Reading a minibinder's interface with an ascorbate-specific EIIA protein

The surface this binder covers, on the ascorbate-specific PTS system EIIA component, is a patch of helices and loops where hydrophobic side chains lie among charged ones. The binder, 85 residues long, lays two helices across it. Every structure and effect on binding described here is computed, and none is measured in a laboratory.

Target sequence: MTDFQAFLPDTSFALDVPAADWRDAIRKAGDRLVASGFTTDAYTDQMIETVEKMGPYIVIAPGLALAHSRPSEAVLGTGLSWVRLSTPVEFGNKANDPVSLVIGLAGRDEQEHLQVMSAIAGALTDAKKTQQLAKAGTPDEVRAILQS

Starting binder: DEEEEKADIEEAKKDIRFMFLFLGVITRAAAEVVRRAGPGAEDSPEAQFALNIVRNTHKAIIAFVKAIFADLRRKRRERRRRGGQ

In silico complex, binder last:
Amino acid sequence: MTDFQAFLPDTSFALDVPAADWRDAIRKAGDRLVASGFTTDAYTDQMIETVEKMGPYIVIAPGLALAHSRPSEAVLGTGLSWVRLSTPVEFGNKANDPVSLVIGLAGRDEQEHLQVMSAIAGALTDAKKTQQLAKAGTPDEVRAILQS
Amino acid sequence: DEEEEKADIEEAKKDIRFMFLFLGVITRAAAEVVRRAGPGAEDSPEAQFALNIVRNTHKAIIAFVKAIFADLRRKRRERRRRGGQ
Repeated sequence: MTDFQAFLPDTSFALDVPAADWRDAIRKAGDRLVASGFTTDAYTDQMIETVEKMGPYIVIAPGLALAHSRPSEAVLGTGLSWVRLSTPVEFGNKANDPVSLVIGLAGRDEQEHLQVMSAIAGALTDAKKTQQLAKAGTPDEVRAILQS
Repeated sequence: DEEEEKADIEEAKKDIRFMFLFLGVITRAAAEVVRRAGPGAEDSPEAQFALNIVRNTHKAIIAFVKAIFADLRRKRRERRRRGGQ
């Protein structure tokens, strides 16, 4: 049983917020990880740097980015952030742009990182749940959908 | 600088392995969606949505691997410039 109160506390959410570009969008997802105590700002820098070097590989579905980097000293705890953008942002992924939802992932090691991914993978591969998540107005609503 | 290149390669191997572990998680989740759709429903919108996530993840991993090799080539060029001066 996944404890979304622990992995995705209220401090991890930013719903319907603006971002100037993809770097700002990742920064916002990183800021929510910091706010929840899961990472330092260095992890946010790592995520941005990886996309700069490797391209928009984190954009895995229409409108969705999974912001992450490998575990490092910048990861203090295991959890998620959840940022829904008020205006969609181009990441440079022709197939899936623009992005309106950025989910941040942090794990202290590979197993914990995959644990948080496993916790949300069912919802991310479920067409009905993704539609519900796009309209959810509160952290409680998001967590209820992820748990359903 | 042979040790530096070896370290870069080992880090690249870790990055690639991590992305394939990630694909495994997504694939298992999608397989469950397809299983729930039932026999003969593999073409349903629900099953195709889940399978599309797997395809997108796989494409992203391929692009990531190509970018890793480009990065290793760039670092090798930088070392040669330092050593050639």

Swaps are always in the binder, and each mutant is built on and compared with the working design, the best so far.

1. With Ala29His/Ala50Tyr, predicted binding is much weaker. On helix 1, His29 keeps alanine's contact with target Ala121 and adds Gly122. On helix 2, Tyr50 stays against target Thr125, hydrogen-bonds to its backbone and reaches Asp126. Despite these additions, the rings may crowd a close-fitting region, though neither can be blamed alone.

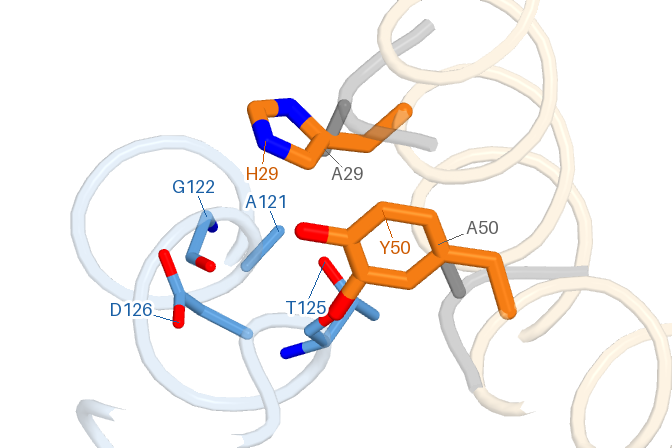
Ala29His/Ala50Tyr, with old side chains in gray, new ones in orange, and target Ala121, Gly122, Thr125 and Asp126 in blue. The close-ups each come from a single predicted structure, whose polar contacts are dashed; the text follows the consensus of the predictions, so the two can differ.

2. Ile26Leu/Ala67Arg improves the modelled interface and becomes the working design. Leu26, on helix 1, retains target Met117 and also reaches Ile60, perhaps because leucine's shape better suits this hydrophobic spot. Position 67, on helix 2, trades packing against target Met54 for a glancing contact with Lys53, while binder Asp15 gains a salt bridge to that lysine. The swaps' contributions cannot be separated.

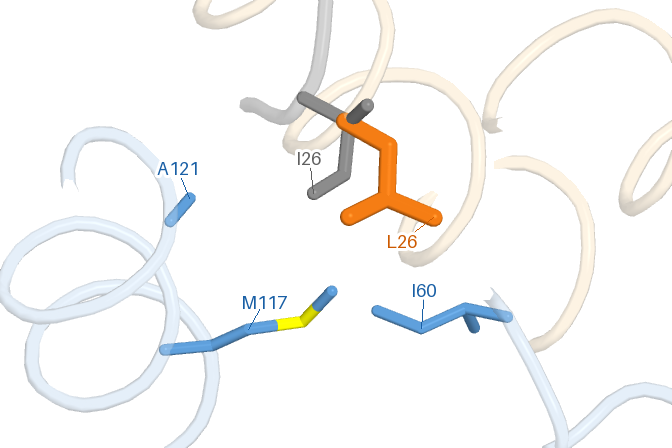
Ile26Leu with target Ile60, Met117 and Ala121.

3. Asn56Met is predicted to be damaging. This helix 2 position keeps its contact with target Ala95 and adds Pro62, both in loops. The contacts do not explain the setback.

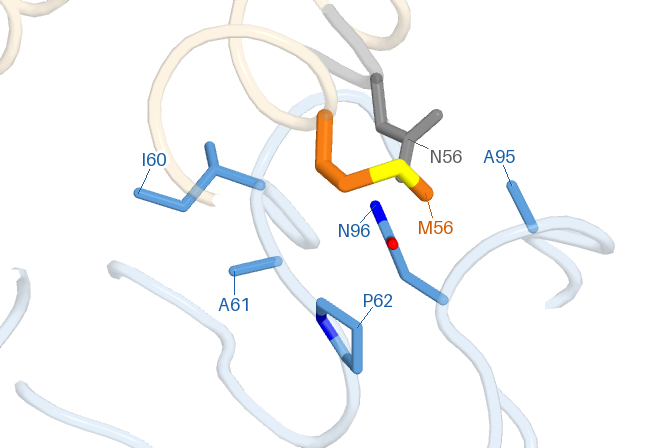
Asn56Met with target Pro62, Ala95 and their neighbours.

4. The Asp15Val/Ala60Leu mutant is predicted to bind more weakly. On helix 1, Val15 lies against target Met54 and Tyr57 but cannot make aspartate's salt bridges to Lys53 and Arg70. On helix 2, position 60 shifts from target Tyr57 to Ile60. Lost charge pairing is a plausible cause, although the leucine may contribute.

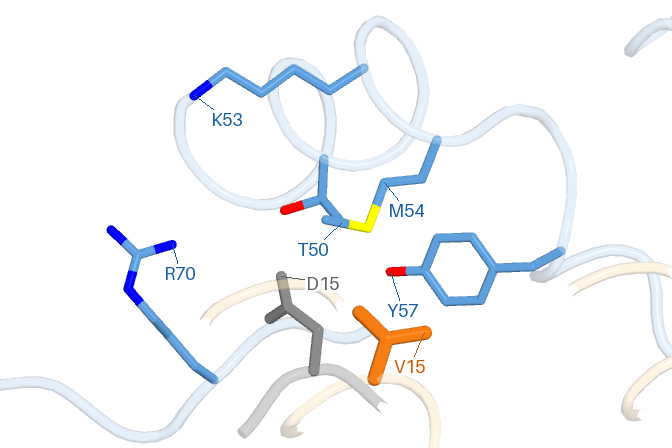
Asp15Val with target Thr50, Lys53, Met54, Tyr57 and Arg70.

5. Asp15Gly makes the modelled interface deteriorate sharply. The bridges to target Lys53 and Arg70 and the contact with Met54 vanish, and glycine finds no lasting partner. Binder Lys14 and Phe18 also lose touch with target Arg70. This single swap suggests that aspartate organizes the region, though glycine could also loosen the helix.

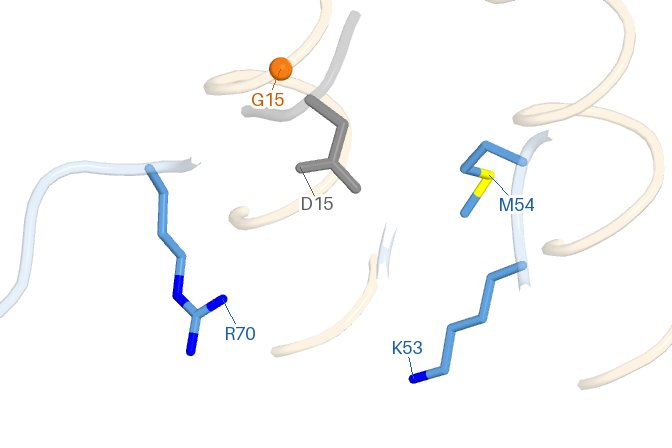
Asp15Gly with target Lys53, Met54 and Arg70.

6. For Phe18Met/Arg67Trp, predicted binding is far weaker. The Phe18 ring, on helix 1, rests against target His68, Arg70, Pro71 and His113, whereas methionine reaches only Glu110 and His113. Trp67 settles against target Lys53 and Met54 and hydrogen-bonds to the lysine's backbone, while binder Asp15 loses both partners. Either the missing ring or the added bulk could be responsible.

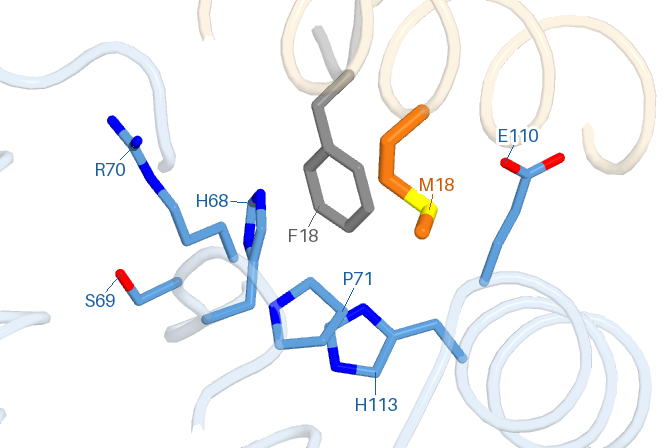
Phe18Met with target His68, Arg70, Pro71, Glu110 and His113.

7. Asp15Gly/Asn56His is predicted to be very damaging. His56 leaves target Ala95 for Ala61 and Pro62, and Gly15 again forfeits the bridges to target Lys53 and Arg70. Since the glycine alone causes a large drop, histidine's own effect is unclear, beyond offering no rescue.

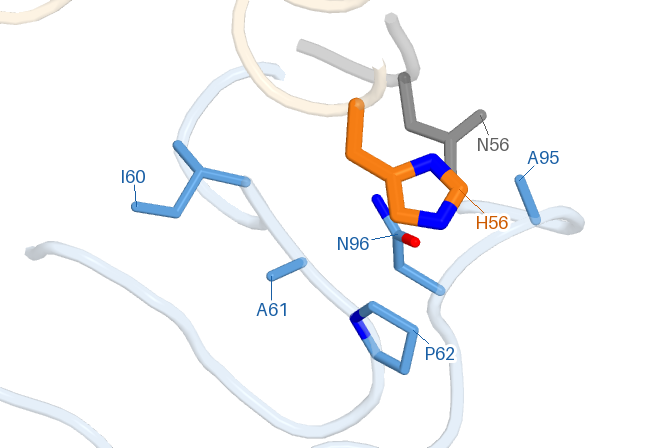
Asn56His with target Ala61, Pro62, Ala95 and nearby residues.

8. The Phe64Gly mutant is predicted to bind more tightly and becomes the working design. Phenylalanine, on helix 2, leans on target Lys53 and Met54, while glycine only grazes Met54. With the ring gone, binder Arg67 hydrogen-bonds to the backbone of target Glu52 and meets Gly55, and binder Val25 picks up target Leu114. Removing bulk seems to let other side chains settle.

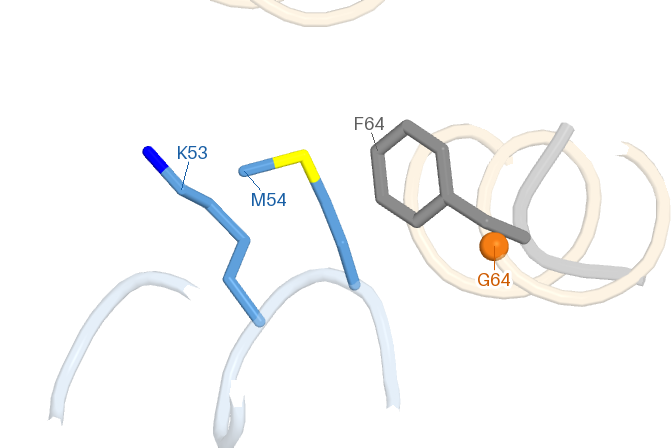
Phe64Gly with target Lys53 and Met54.

9. Lys14Asp leaves predicted binding about the same and is not kept. On helix 1, a positive charge near target Arg70 gives way to a salt bridge with it. However, binder Glu11 switches its own bridge from target Arg70 to Lys53, so the pairings may simply be reshuffled.

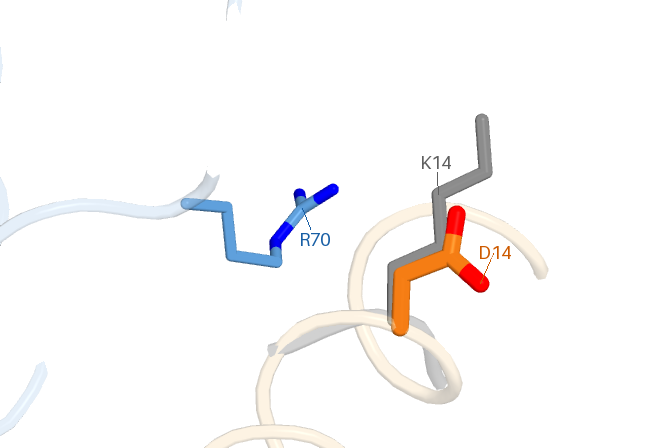
Lys14Asp with target Arg70.

10. Val25Gln is predicted to be tolerated, and the working design stays as it is. Glutamine keeps valine's contacts with Leu114 and Met117 on a target helix but drops Ser118, and binder Leu21 loses target Leu114. This helix 1 position apparently accepts a polar side chain whose carbon stem can still pack.

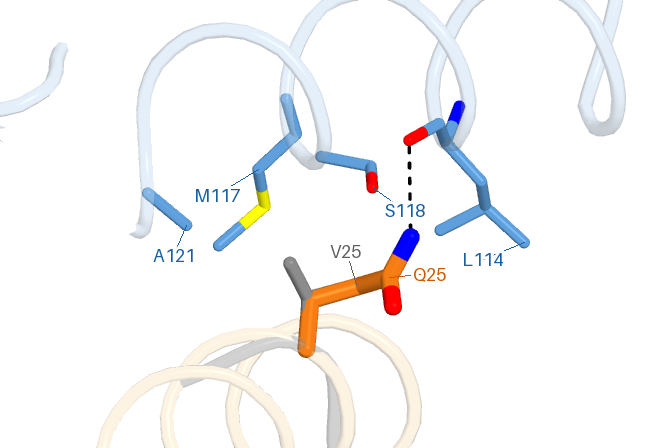
Val25Gln with target Leu114, Met117, Ser118 and Ala121.

11. With Phe49Tyr/Ile53Val, the modelled interface holds about level, and neither helix 2 swap is kept. Tyr49 preserves the ring's contacts with target Thr125, Asp126, Ala127 and Thr130, adding Pro62 and a hydrogen bond to Thr130. The shorter Val53 holds target Ile60 and Thr125 but loses Ala61. Both conservative swaps appear to preserve the main packing.

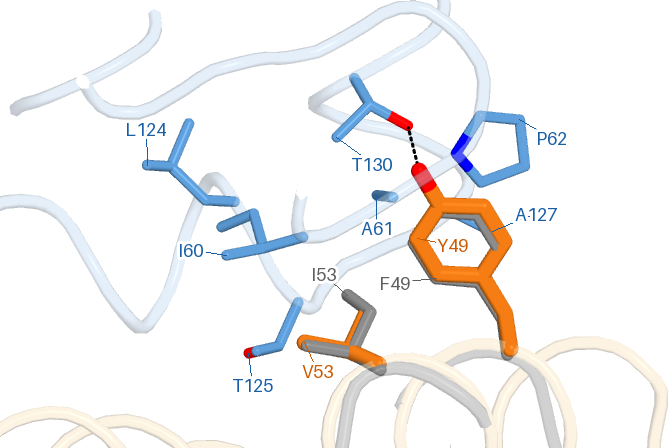
Phe49Tyr/Ile53Val with target Ile60, Ala61, Pro62, Thr125, Ala127 and Thr130.

12. Val33Lys makes little difference to predicted binding and is set aside. Valine, on helix 1, touches target Thr125, whereas lysine forms a salt bridge with Asp126 and a hydrogen bond to the Gly122 backbone. Binder Ala29 also loses target Thr125, so lost packing may offset the polar gains.

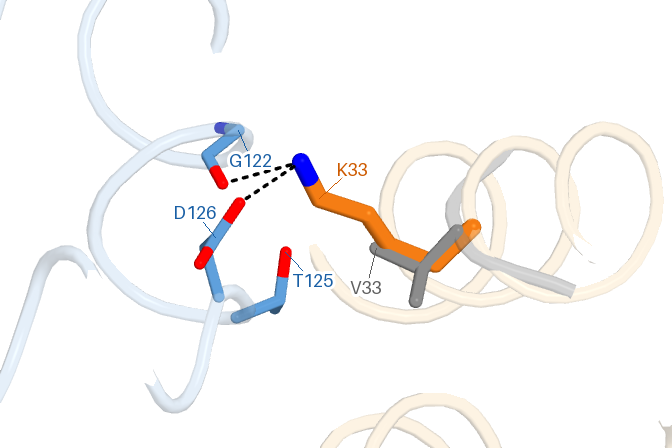
Val33Lys with target Gly122, Thr125 and Asp126.

13. Under Arg17Lys/Gly64Met, the modelled interface deteriorates greatly. Lys17, on helix 1, maintains arginine's salt bridge to target Glu110. Met64 presses against target Met54 and Gly55, and binder Arg67 loses its contact with that glycine. Renewed bulk at 64 is the likelier cause, given mutant 8, but this pair does not isolate it.

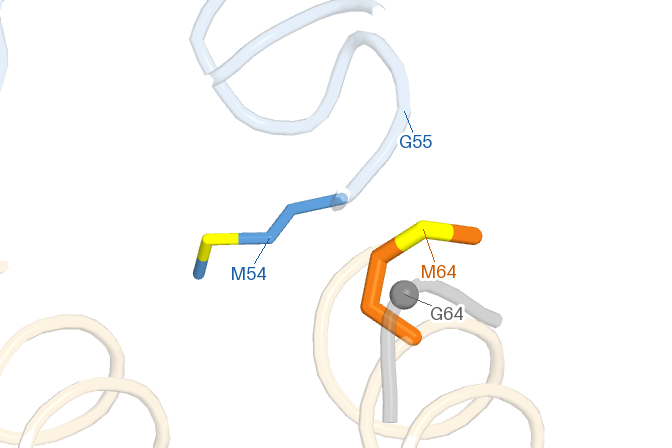
Gly64Met with target Met54 and Gly55.

14. Lys14Arg is predicted to be neutral and is not carried forward. Like lysine, arginine touches target Arg70 and puts a positive charge beside it, so the chemistry hardly changes.

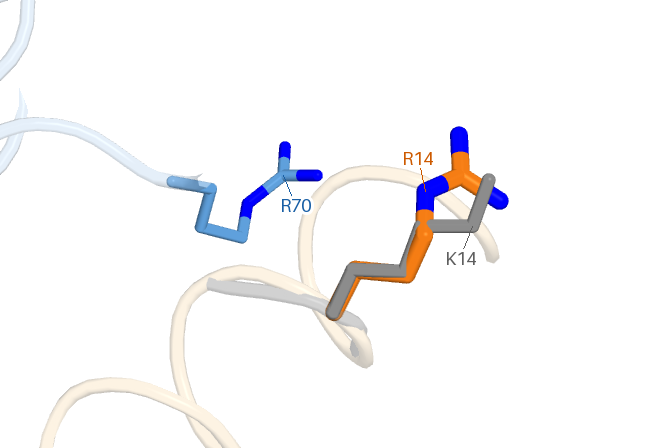
Lys14Arg with target Arg70.

15. Ile53Val alone is predicted to be tolerated, and isoleucine stays. Valine again keeps target Ile60 and Thr125 while giving up Ala61, which suggests that the contact made by isoleucine's extra carbon is dispensable.

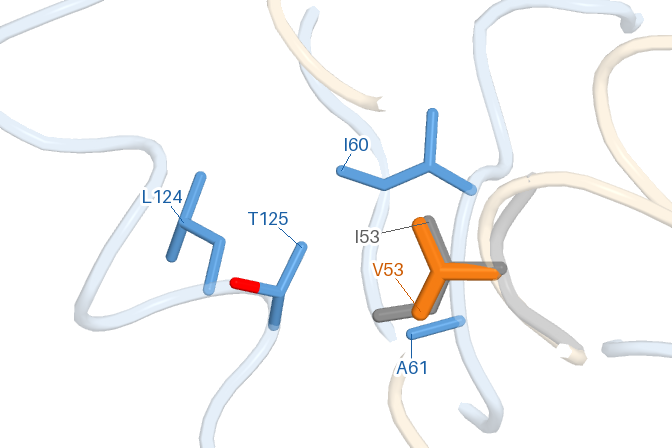
Ile53Val with target Ile60, Ala61, Leu124 and Thr125.

16. With Leu26Lys/Ile53Leu, predicted binding is weaker. Lys26 hydrogen-bonds to the backbone of target Ile60 but abandons Met117. Leu53 keeps target Ala61 and Thr125 but loses Ile60. A charge in this hydrophobic patch may be costly, as may the altered branching at 53.

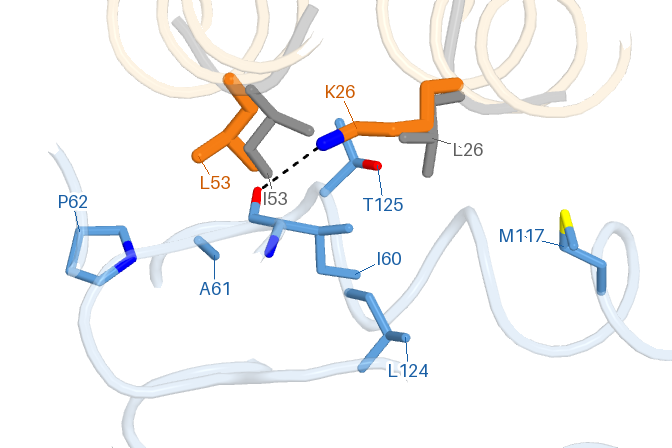
Leu26Lys/Ile53Leu with target Ile60, Ala61, Met117 and Thr125.

17. Val25Ile/Ile53Val leaves predicted binding essentially unchanged and is not adopted. Ile25 retains target Met117 and Ser118 but not Leu114, and Val53 again lets go of target Ala61. Both sites seem to absorb small changes in size.

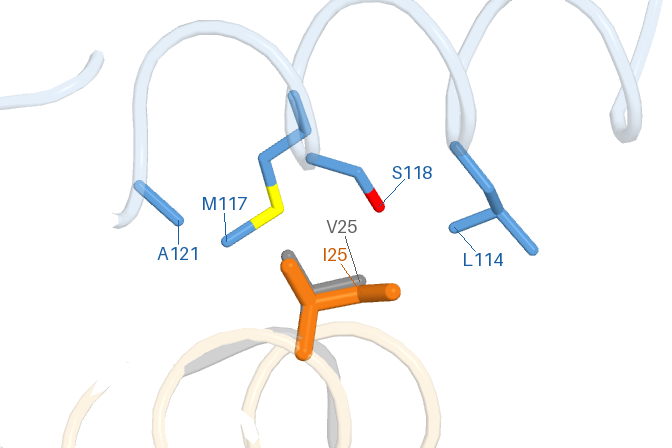
Val25Ile with target Leu114, Met117, Ser118 and Ala121.

The best design overall is mutant 8, which carries Ile26Leu/Phe64Gly/Ala67Arg. It is predicted to bind much more tightly than the start, and its interface is modelled with confidence.

Final binder: DEEEEKADIEEAKKDIRFMFLFLGVLTRAAAEVVRRAGPGAEDSPEAQFALNIVRNTHKAIIAGVKRIFADLRRKRRERRRRGGQ

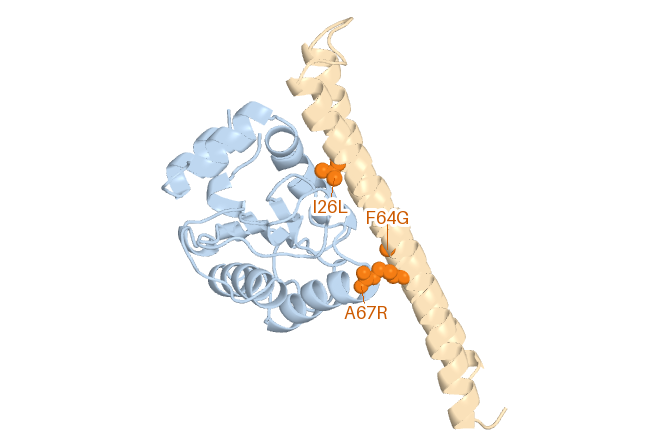
The final complex, with the target in pale blue, the binder in pale orange and side chains that differ from the start as orange spheres.

The predictions favor a binder with a hydrophobic face and well-placed charges. On helix 1, the clearest preference is for Asp15, paired with target Lys53 and Arg70. The best model also sets aromatic Phe18 and Phe22 around target His68, a positive residue at 17 by target Glu110, and Leu26 against target Ile60 and Met117. On helix 2, it places an aromatic ring at 49 and isoleucine at 53, where valine also serves, over target Thr125. Glycine is favored at 64, apparently leaving Arg67 room to reach the target backbone.

Binder positions 14, 25 and 33 accept the alternatives tried. The predictions argue against removing the acid at 15, methionine at 56 and bulk at 64. Paired swaps cast less certain doubt on large rings at 29, 50 and 67, losing the ring at 18, and a charge at 26.